# Molecular Recognition Between a Minibinder and a Bacterial Acyl-CoA Thioesterase

The target is an acyl-CoA thioesterase from Bacteria.

Target sequence: MAKTYSTPIELRFSDLDLYGHVNSVAYFSYLETARVKLFRDFFQELTEKRIFALVARAECDYRLPIVFDDAVMVSVVLSRIGGSSFDLEYRLHNDKEKTFATALTTLVCFDSVRQATVPVPECVRQMA

Starting minibinder sequence: SRRFLNDFDFFKIIKKFLKEFDKRSPHPKRFKFRLEFDDDGKVTVEVTGEDGEVFRFRVKFED

Modelled complex:
């Protein structure tokens, strides 16, 4: 069973458009915030080994509008491990039945010294 | 040939794209997007709208 990493998101009034809905840029700012909050130490560990997790591909599905009174959470799972790549899947939700958006990034493990892709290291497998 | 983005550039490009996309669709709709590199190593974004219509955009790192 994959680990789920979650954090609440604090909405800002300036995130709203004229219709009182959170704008699409803000959705991605929330995902970025969650990635930093939940995984900073992990990505820093990879960098110390001169391995970067670089984005090769991304998808996002905007499903429901967010209004200011919504409770908002981001949940992230490592959903796939390949040879030199892995997927992080994101869900922007209210910790109940509403899913506002889902996203996926495919990350590639890249050795900065060799300038080449490398197999997914064991520390990534420990995130699963 | 490099077909990857660090986090800094990835989020910067996505936010820049969404900001421009929102100008053309001034309030949120249901939509999907997919970001990929093309054969030239440039970033492209494909947007699929609520009715299934598909739009493709080439995104630059520098404006």
């Amino acid at each position: 069973m994959a680990k789920t990493y979650s954090t609440p998101i604090e909405l800002r009034f300036s995130d709203l458009d004229l219709y009182g809905h959170v704008n699409s840029v803000a959705y991605f700012s929330y995902l970025e915030t969650a990635r930093v909050k939940l995984f900073r130490d992990f990505f820093q560990e990879l960098t110390e080994k001169r391995i970067f997790a670089l984005v090769a591909r991304a998808e996002c599905d905007y499903r429901l509008p967010i209004v200011f009174d919504d409770a908002v959470m981001v949940s992230v799972v490592l959903s796939r491990i390949g040879g030199s790549s892995f997927d992080l899947e994101y869900r922007l939700h209210n910790d109940k039945e509403k899913t506002f958006a889902t996203a996926l990034t495919t990350l590639v493990c890249f050795d900065s010294v060799r300038q080449a892709t490398v197999p997914v290291p064991e520390c990534v497998r420990q995130m699963a | 040939s490099r077909r990857f983005l660090n986090d800094f550039d990835f989020f910067k490009i996505i936010k820049k794209f969404l900001k421009e996309f929102d100008k053309r669709s001034p309030h949120p709709k249901r939509f999907k997007f997919r970001l990929e590199f093309d054969d030239d190593g440039k970033v492209t974004v494909e947007v699929t709208g609520e009715d299934g219509e598909v739009f493709r955009f080439r995104v630059k790192f520098e404006d």

Every structure here is predicted, and every gain or loss in binding is a computer model's judgment of those predicted interfaces, not a laboratory measurement.

## The loop before the strand

The first mutant puts proline in place of Arg30, in the binder loop that leads into its first strand. It is predicted to bind better than the starting design and becomes the current lead. Arg30 lies against the target's Arg63, so two positive charges sit close together. Pro30 touches the target's Tyr62 and Arg63 only lightly. The likeliest reason for the gain is the end of that repulsion, since the new side chain makes little contact of its own. Elsewhere, the binder's Arg2 now rests against the target's Phe110, and the binder's Pro26 against the target's Tyr19.

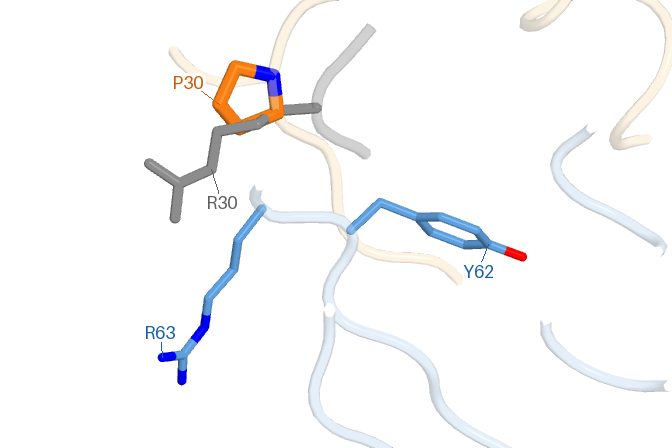
Proline in place of Arg30, near the target's Tyr62 and Arg63; the old side chain is gray, the new one orange and the target's residues blue. Dashes in these pictures mark polar contacts in a single prediction; a bond that most other predictions lack is treated as absent in the text.

## The helix face

The next mutant carries two changes on the binder's helix: tryptophan in place of Phe10 and leucine in place of Phe11. Together they are predicted to weaken binding, and the current lead stays. Trp10 keeps its predecessor's contacts with the target's Phe28, Val55 and Ala58 and adds Thr105. Leu11 keeps less: Phe11 reaches the target's Val25, Phe28, Ser29 and Glu32, while leucine holds on to Phe28 alone. The smaller side chain at position 11 may account for the loss, but the two changes are not tested apart.

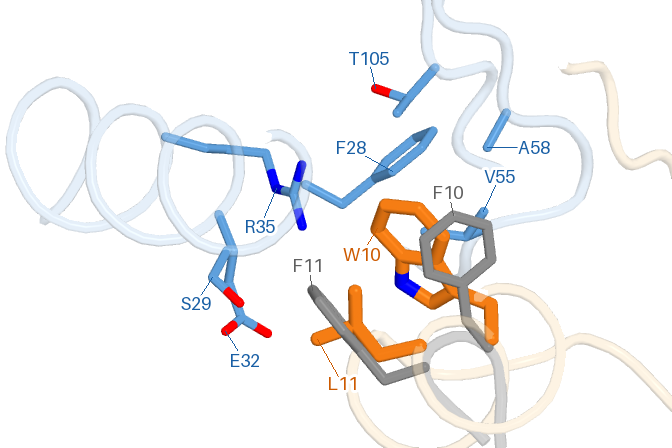
Tryptophan in place of Phe10 and leucine in place of Phe11, with target residues including Phe28, Glu32, Val55 and Thr105.

## The strand beside Cys60

Phe33 sits in the binder's first strand, where its backbone hydrogen-bonds with the backbone of the target's Cys60 and its ring lies against the target's Phe28. With alanine in place of Phe33, the mutant is predicted to bind far worse, and the lead does not change. The backbone bond survives, but the contact with Phe28 disappears. Alanine is probably too small to fill the space the ring occupied.

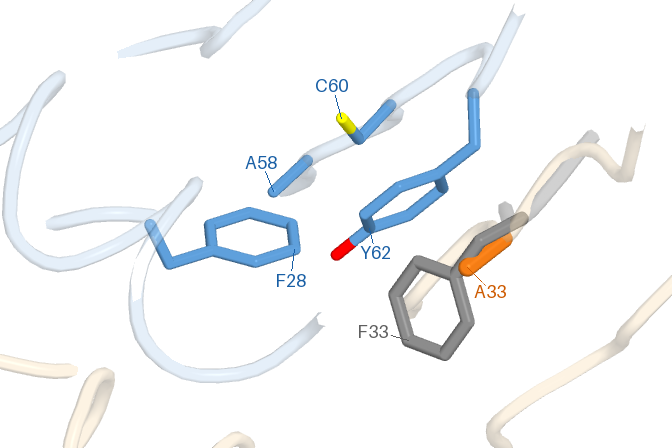
Alanine in place of Phe33, with the target's Phe28, Ala58, Cys60 and Tyr62.

Another mutant combines leucine in place of Phe4, in the binder's leading loop, with tyrosine in place of Phe33. The pair is predicted to be strongly deleterious and is not carried forward. Phe4 lies against the target's Leu54, Val108, Phe110 and Thr117; Leu4 has no steady contact with the target. Tyr33 keeps the backbone bond to Cys60 and now rests on Cys60 and Tyr62, but no longer on Phe28. Both positions therefore give up nonpolar contact, and this mutant cannot say which matters more.

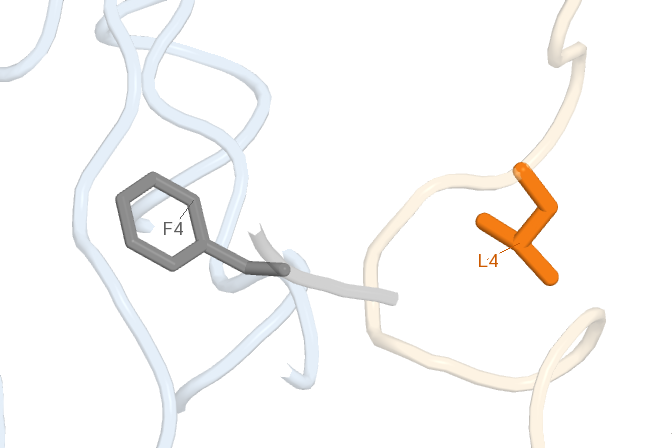
Leucine in place of Phe4, with the old binder laid onto the new pose; no target residue is close enough to be drawn.

Glutamate in place of Phe33 comes next. This change, too, is predicted to weaken binding severely, leaving the current lead as it was. The model does not place Glu33 with confidence, so neither the contact with the target's Phe28 nor the backbone bond to Cys60 can be relied on. A charged side chain is a poor substitute for an aromatic ring beside Phe28, which is a plausible reason for the loss.

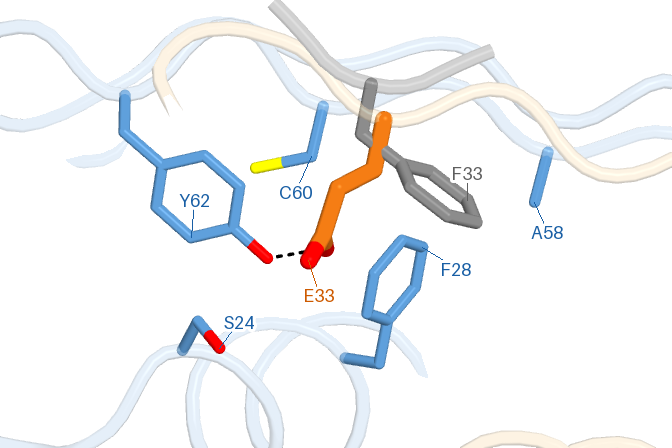
Glutamate in place of Phe33, with the target's Ser24, Phe28, Ala58, Cys60 and Tyr62.

## The loop at Tyr19 and the strand's outer positions

Here threonine in place of Pro26, in a binder loop, is paired with glutamine in place of Glu36, in the strand. The mutant is predicted to bind far worse, so the lead is retained. Pro26 lies against the target's Tyr19; Thr26 loses that packing, although its backbone hydrogen-bonds to Tyr19. Gln36 settles against the target's Arg57, which Glu36 only grazes, but it no longer carries a negative charge. These local contacts do not explain so large a drop, and the two changes remain entangled.

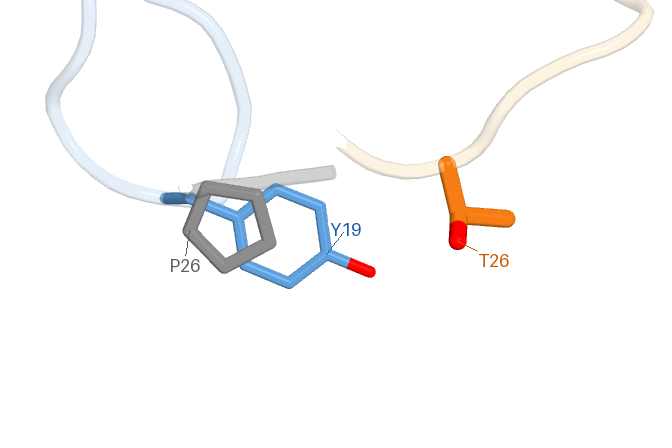
Threonine in place of Pro26 beside the target's Tyr19, with the old binder laid onto the new pose.

The following mutant has leucine in place of Phe31 and threonine in place of Leu35, both in the strand. It is predicted to bind much worse than the current lead, which stands. In the lead, the backbones of Phe31 and Leu35 pair with those of the target's Tyr62 and Ala58, and the ring of Phe31 also rests on Tyr62. Neither replacement is placed confidently, so this stretch of strand pairing becomes uncertain. That may underlie the loss, but the mutant does not separate the two positions.

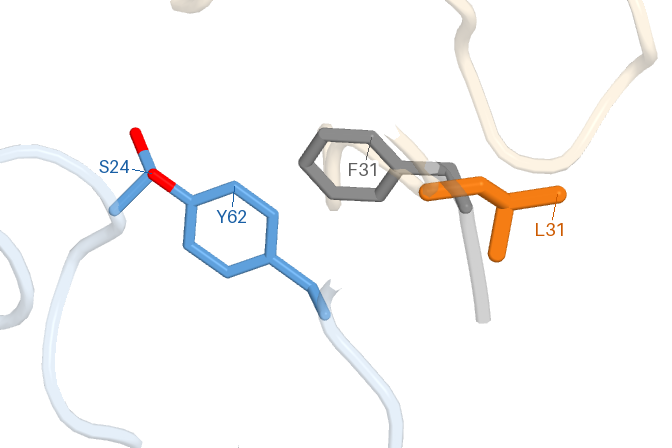
Leucine in place of Phe31, with the target's Ser24 and Tyr62.

Alanine in place of Pro26 tests the loop position alone. The single change is predicted to be highly deleterious, and the lead is kept. Ala26 makes only slight contact with the target's Tyr19. Proline offers a larger nonpolar surface to the tyrosine ring, and its own ring restricts the loop's backbone; losing either could contribute. Because this change stands alone, it shows that position 26 matters to the prediction in its own right.

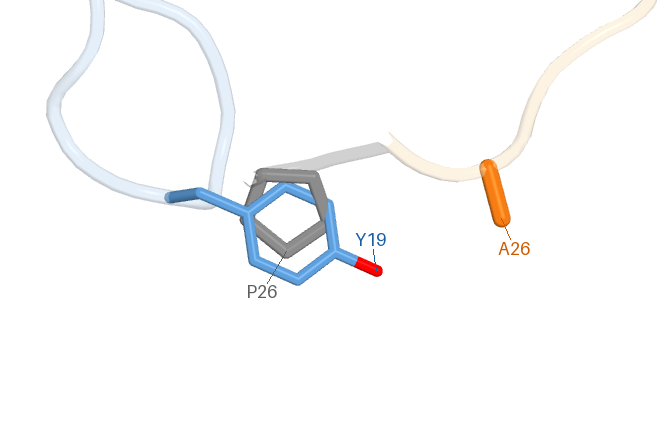
Alanine in place of Pro26 beside the target's Tyr19, with the old binder laid onto the new pose.

## The leading segment and its neighbors

Isoleucine in place of Leu5, in the leading loop, is joined by leucine in place of Asp7, at the start of the helix. The pair is predicted to bind worse and is set aside. Ile5 preserves the backbone bond with the target's Val55. Asp7 forms a salt bridge with the target's Arg35, despite lying near the negative Glu32. Leu7 instead rests on Arg35, Phe43, Val55 and Leu107 of the target. The new nonpolar contacts apparently do not repay the lost charge pairing, though a contribution from Ile5 cannot be excluded.

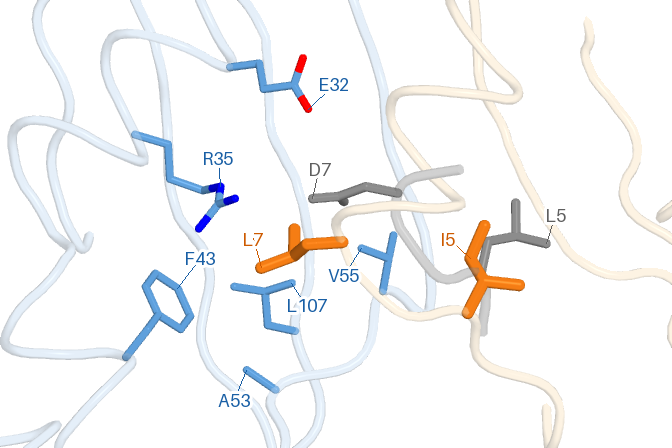
Leucine in place of Asp7 and isoleucine in place of Leu5, with target residues including Glu32, Arg35, Phe43, Val55 and Leu107.

Valine in place of Leu35 is a subtle change within the strand. It is predicted to weaken binding, so the current lead remains. The backbone bond with the target's Ala58 is intact, and Val35 even gains side-chain contact with Ala58. Nothing in these contacts explains the loss.

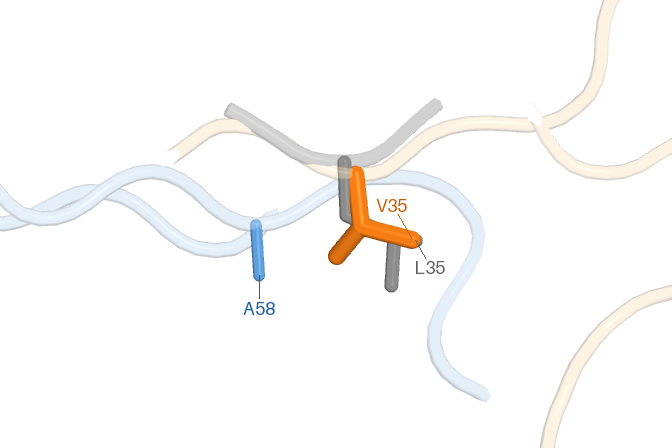
Valine in place of Leu35 beside the target's Ala58.

Isoleucine in place of Arg2, near the binder's beginning, is predicted to be neutral, and the lead is not replaced. Arg2 lies against the target's Phe110, and its side chain hydrogen-bonds to the backbone of Gln115. Ile2 has no steady contact with the target. Losing these interactions at no predicted cost suggests that they contribute little.

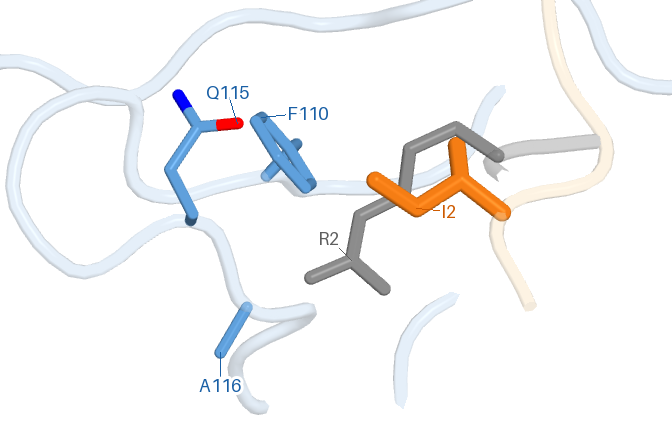
Isoleucine in place of Arg2, with the target's Phe110, Gln115 and Ala116.

Two separated positions change in the next mutant: glycine in place of Asp22, in the loop after the helix, and serine in place of Phe37, late in the strand. Their combination is predicted to be deleterious, and the lead holds. Asp22's side chain hydrogen-bonds to both the backbone and the side chain of the target's Ser24; Gly22 has no side chain to do so. Phe37 rests on the target's Ala56, whereas Ser37 hydrogen-bonds to Ala56's backbone through both its own backbone and its side chain. The loss of Asp22's bonds is a reasonable suspect, but so is the loss of the ring at position 37.

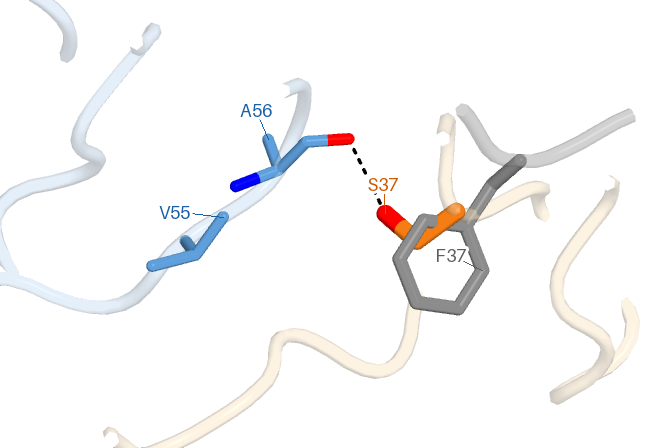
Serine in place of Phe37, with the target's Val55 and Ala56.

In the leading loop, isoleucine in place of Arg3 is combined with phenylalanine in place of Leu5. The mutant is predicted to bind far worse, and the lead carries on. Arg3 has only passing contact with the target's Val55 and Ala56, and Ile3 has none that lasts. Phe5 loses the backbone bond to Val55 and merely skims Leu54 and Val55. The bulkier ring may disturb the pairing there, although Ile3 could also play a part.

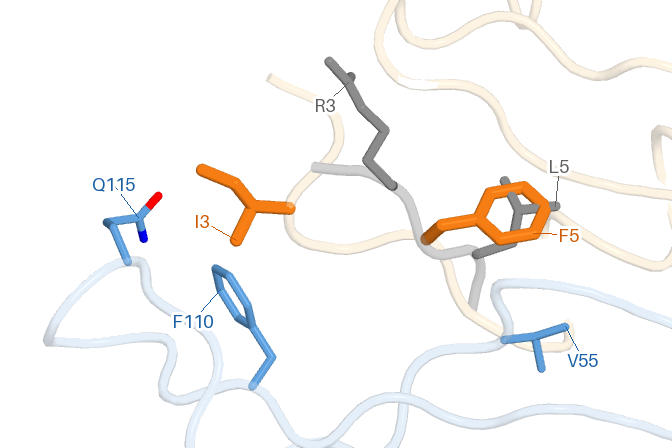
Isoleucine in place of Arg3 and phenylalanine in place of Leu5, with the target's Val55, Phe110 and Gln115 and the old binder laid onto the new pose.

## The strand beside Tyr62 and the helix end

Isoleucine in place of Arg2 appears again, now with arginine in place of Phe31. Binding is predicted to weaken greatly, and the lead is unchanged. Since the change at position 2 is neutral by itself, the loss probably comes from position 31 or from the combination. Arg31 keeps the backbone bond to the target's Tyr62 but gives up the ring's packing against it. A charged, nonaromatic side chain seems a poor replacement here.

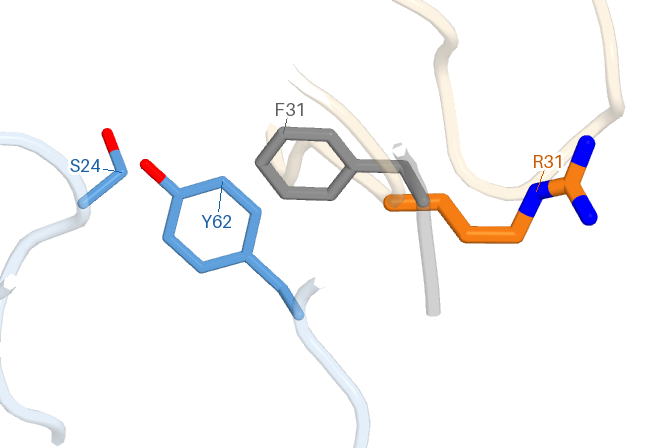
Arginine in place of Phe31, with the target's Ser24 and Tyr62.

Tyrosine in place of Phe33 is now tried alone. It is predicted to bind worse, and the lead stays in place. As in the earlier pair, Tyr33 keeps the backbone bond to the target's Cys60 and rests on Cys60 and Tyr62, but loses Phe28. The added hydroxyl makes the ring larger and more polar, which may suit this site less well. The loss is smaller than for the pair with Leu4, which fits a cost at position 4 without proving it.

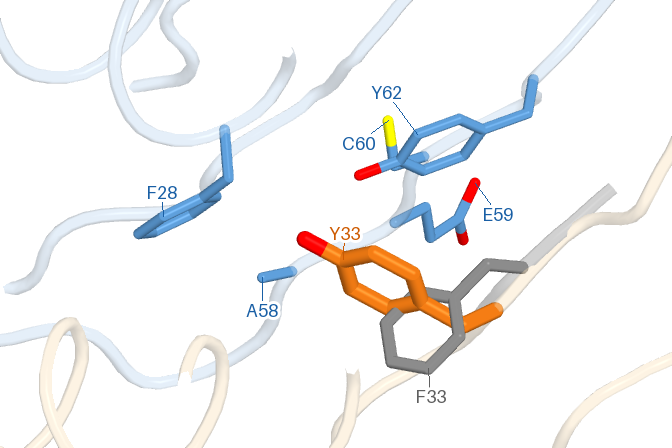
Tyrosine in place of Phe33, with the target's Phe28, Ala58, Glu59, Cys60 and Tyr62.

Another mutant places phenylalanine in place of Leu18, near the end of the helix, and aspartate in place of Glu36, in the strand. It is predicted to bind better and becomes the current lead. Leu18 rests on the target's Ser24, Val25 and Phe28; Phe18 keeps the first two and exchanges Phe28 for Tyr62. Asp36 retains the negative charge on a shorter side chain and lies against the target's Arg57. Added aromatic contact with Tyr62 may help, but the gain belongs to the pair until each change is tested alone.

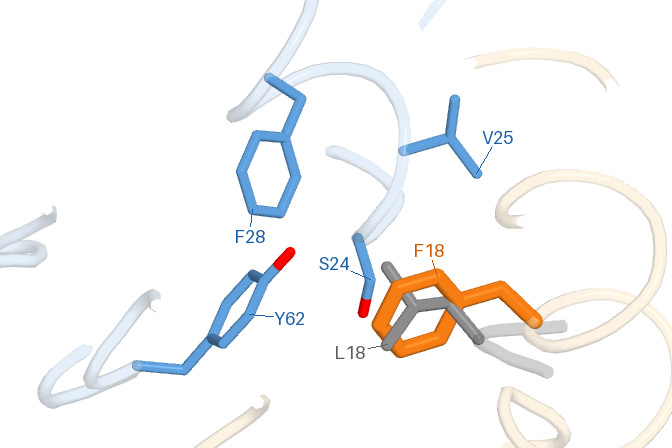
Phenylalanine in place of Leu18, with the target's Ser24, Val25, Phe28 and Tyr62.

## The final complex

This last lead is the overall best. It combines proline at position 30, phenylalanine at 18 and aspartate at 36, and is predicted to bind far better than the starting design.

Final minibinder sequence: SRRFLNDFDFFKIIKKFFKEFDKRSPHPKPFKFRLDFDDDGKVTVEVTGEDGEVFRFRVKFED

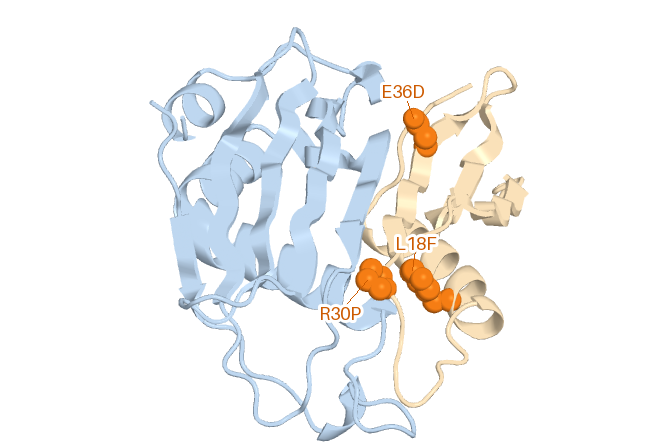
The whole final complex, with the target pale blue, the binder pale orange and the side chains that differ from the start shown as orange spheres.

## What this target wants from a binder

The predictions favor an aromatic strand whose backbone pairs with the target's strand from Ala56 to Tyr62. Position 33 is the clearest case: it wants phenylalanine, because alanine, glutamate and tyrosine all lose contact with the target's Phe28 and all score worse. Position 31 also appears to want its phenylalanine against Tyr62, though both of its replacements came with other changes. Leucine is preferred to valine at position 35, for reasons the contacts do not show.

Proline at position 26 deserves to be kept beside Tyr19. Near Arg63, position 30 is better without a positive charge. Phenylalanine at 18 and aspartate at 36 are favored as a pair, their separate merits unknown. Position 2 is tolerant, since its contacts can be lost without predicted cost.

Other lessons are more tentative because the changes came together. They favor keeping broad aromatic contact at positions 4 and 11, the acid at 7 facing Arg35, the acid at 22 bonded to Ser24, and leucine at 5, where the backbone meets Val55. Above all, the predictions caution against trading a well-packed ring for a small or charged side chain in the strand, and against assuming that a new contact repays the loss of an old one.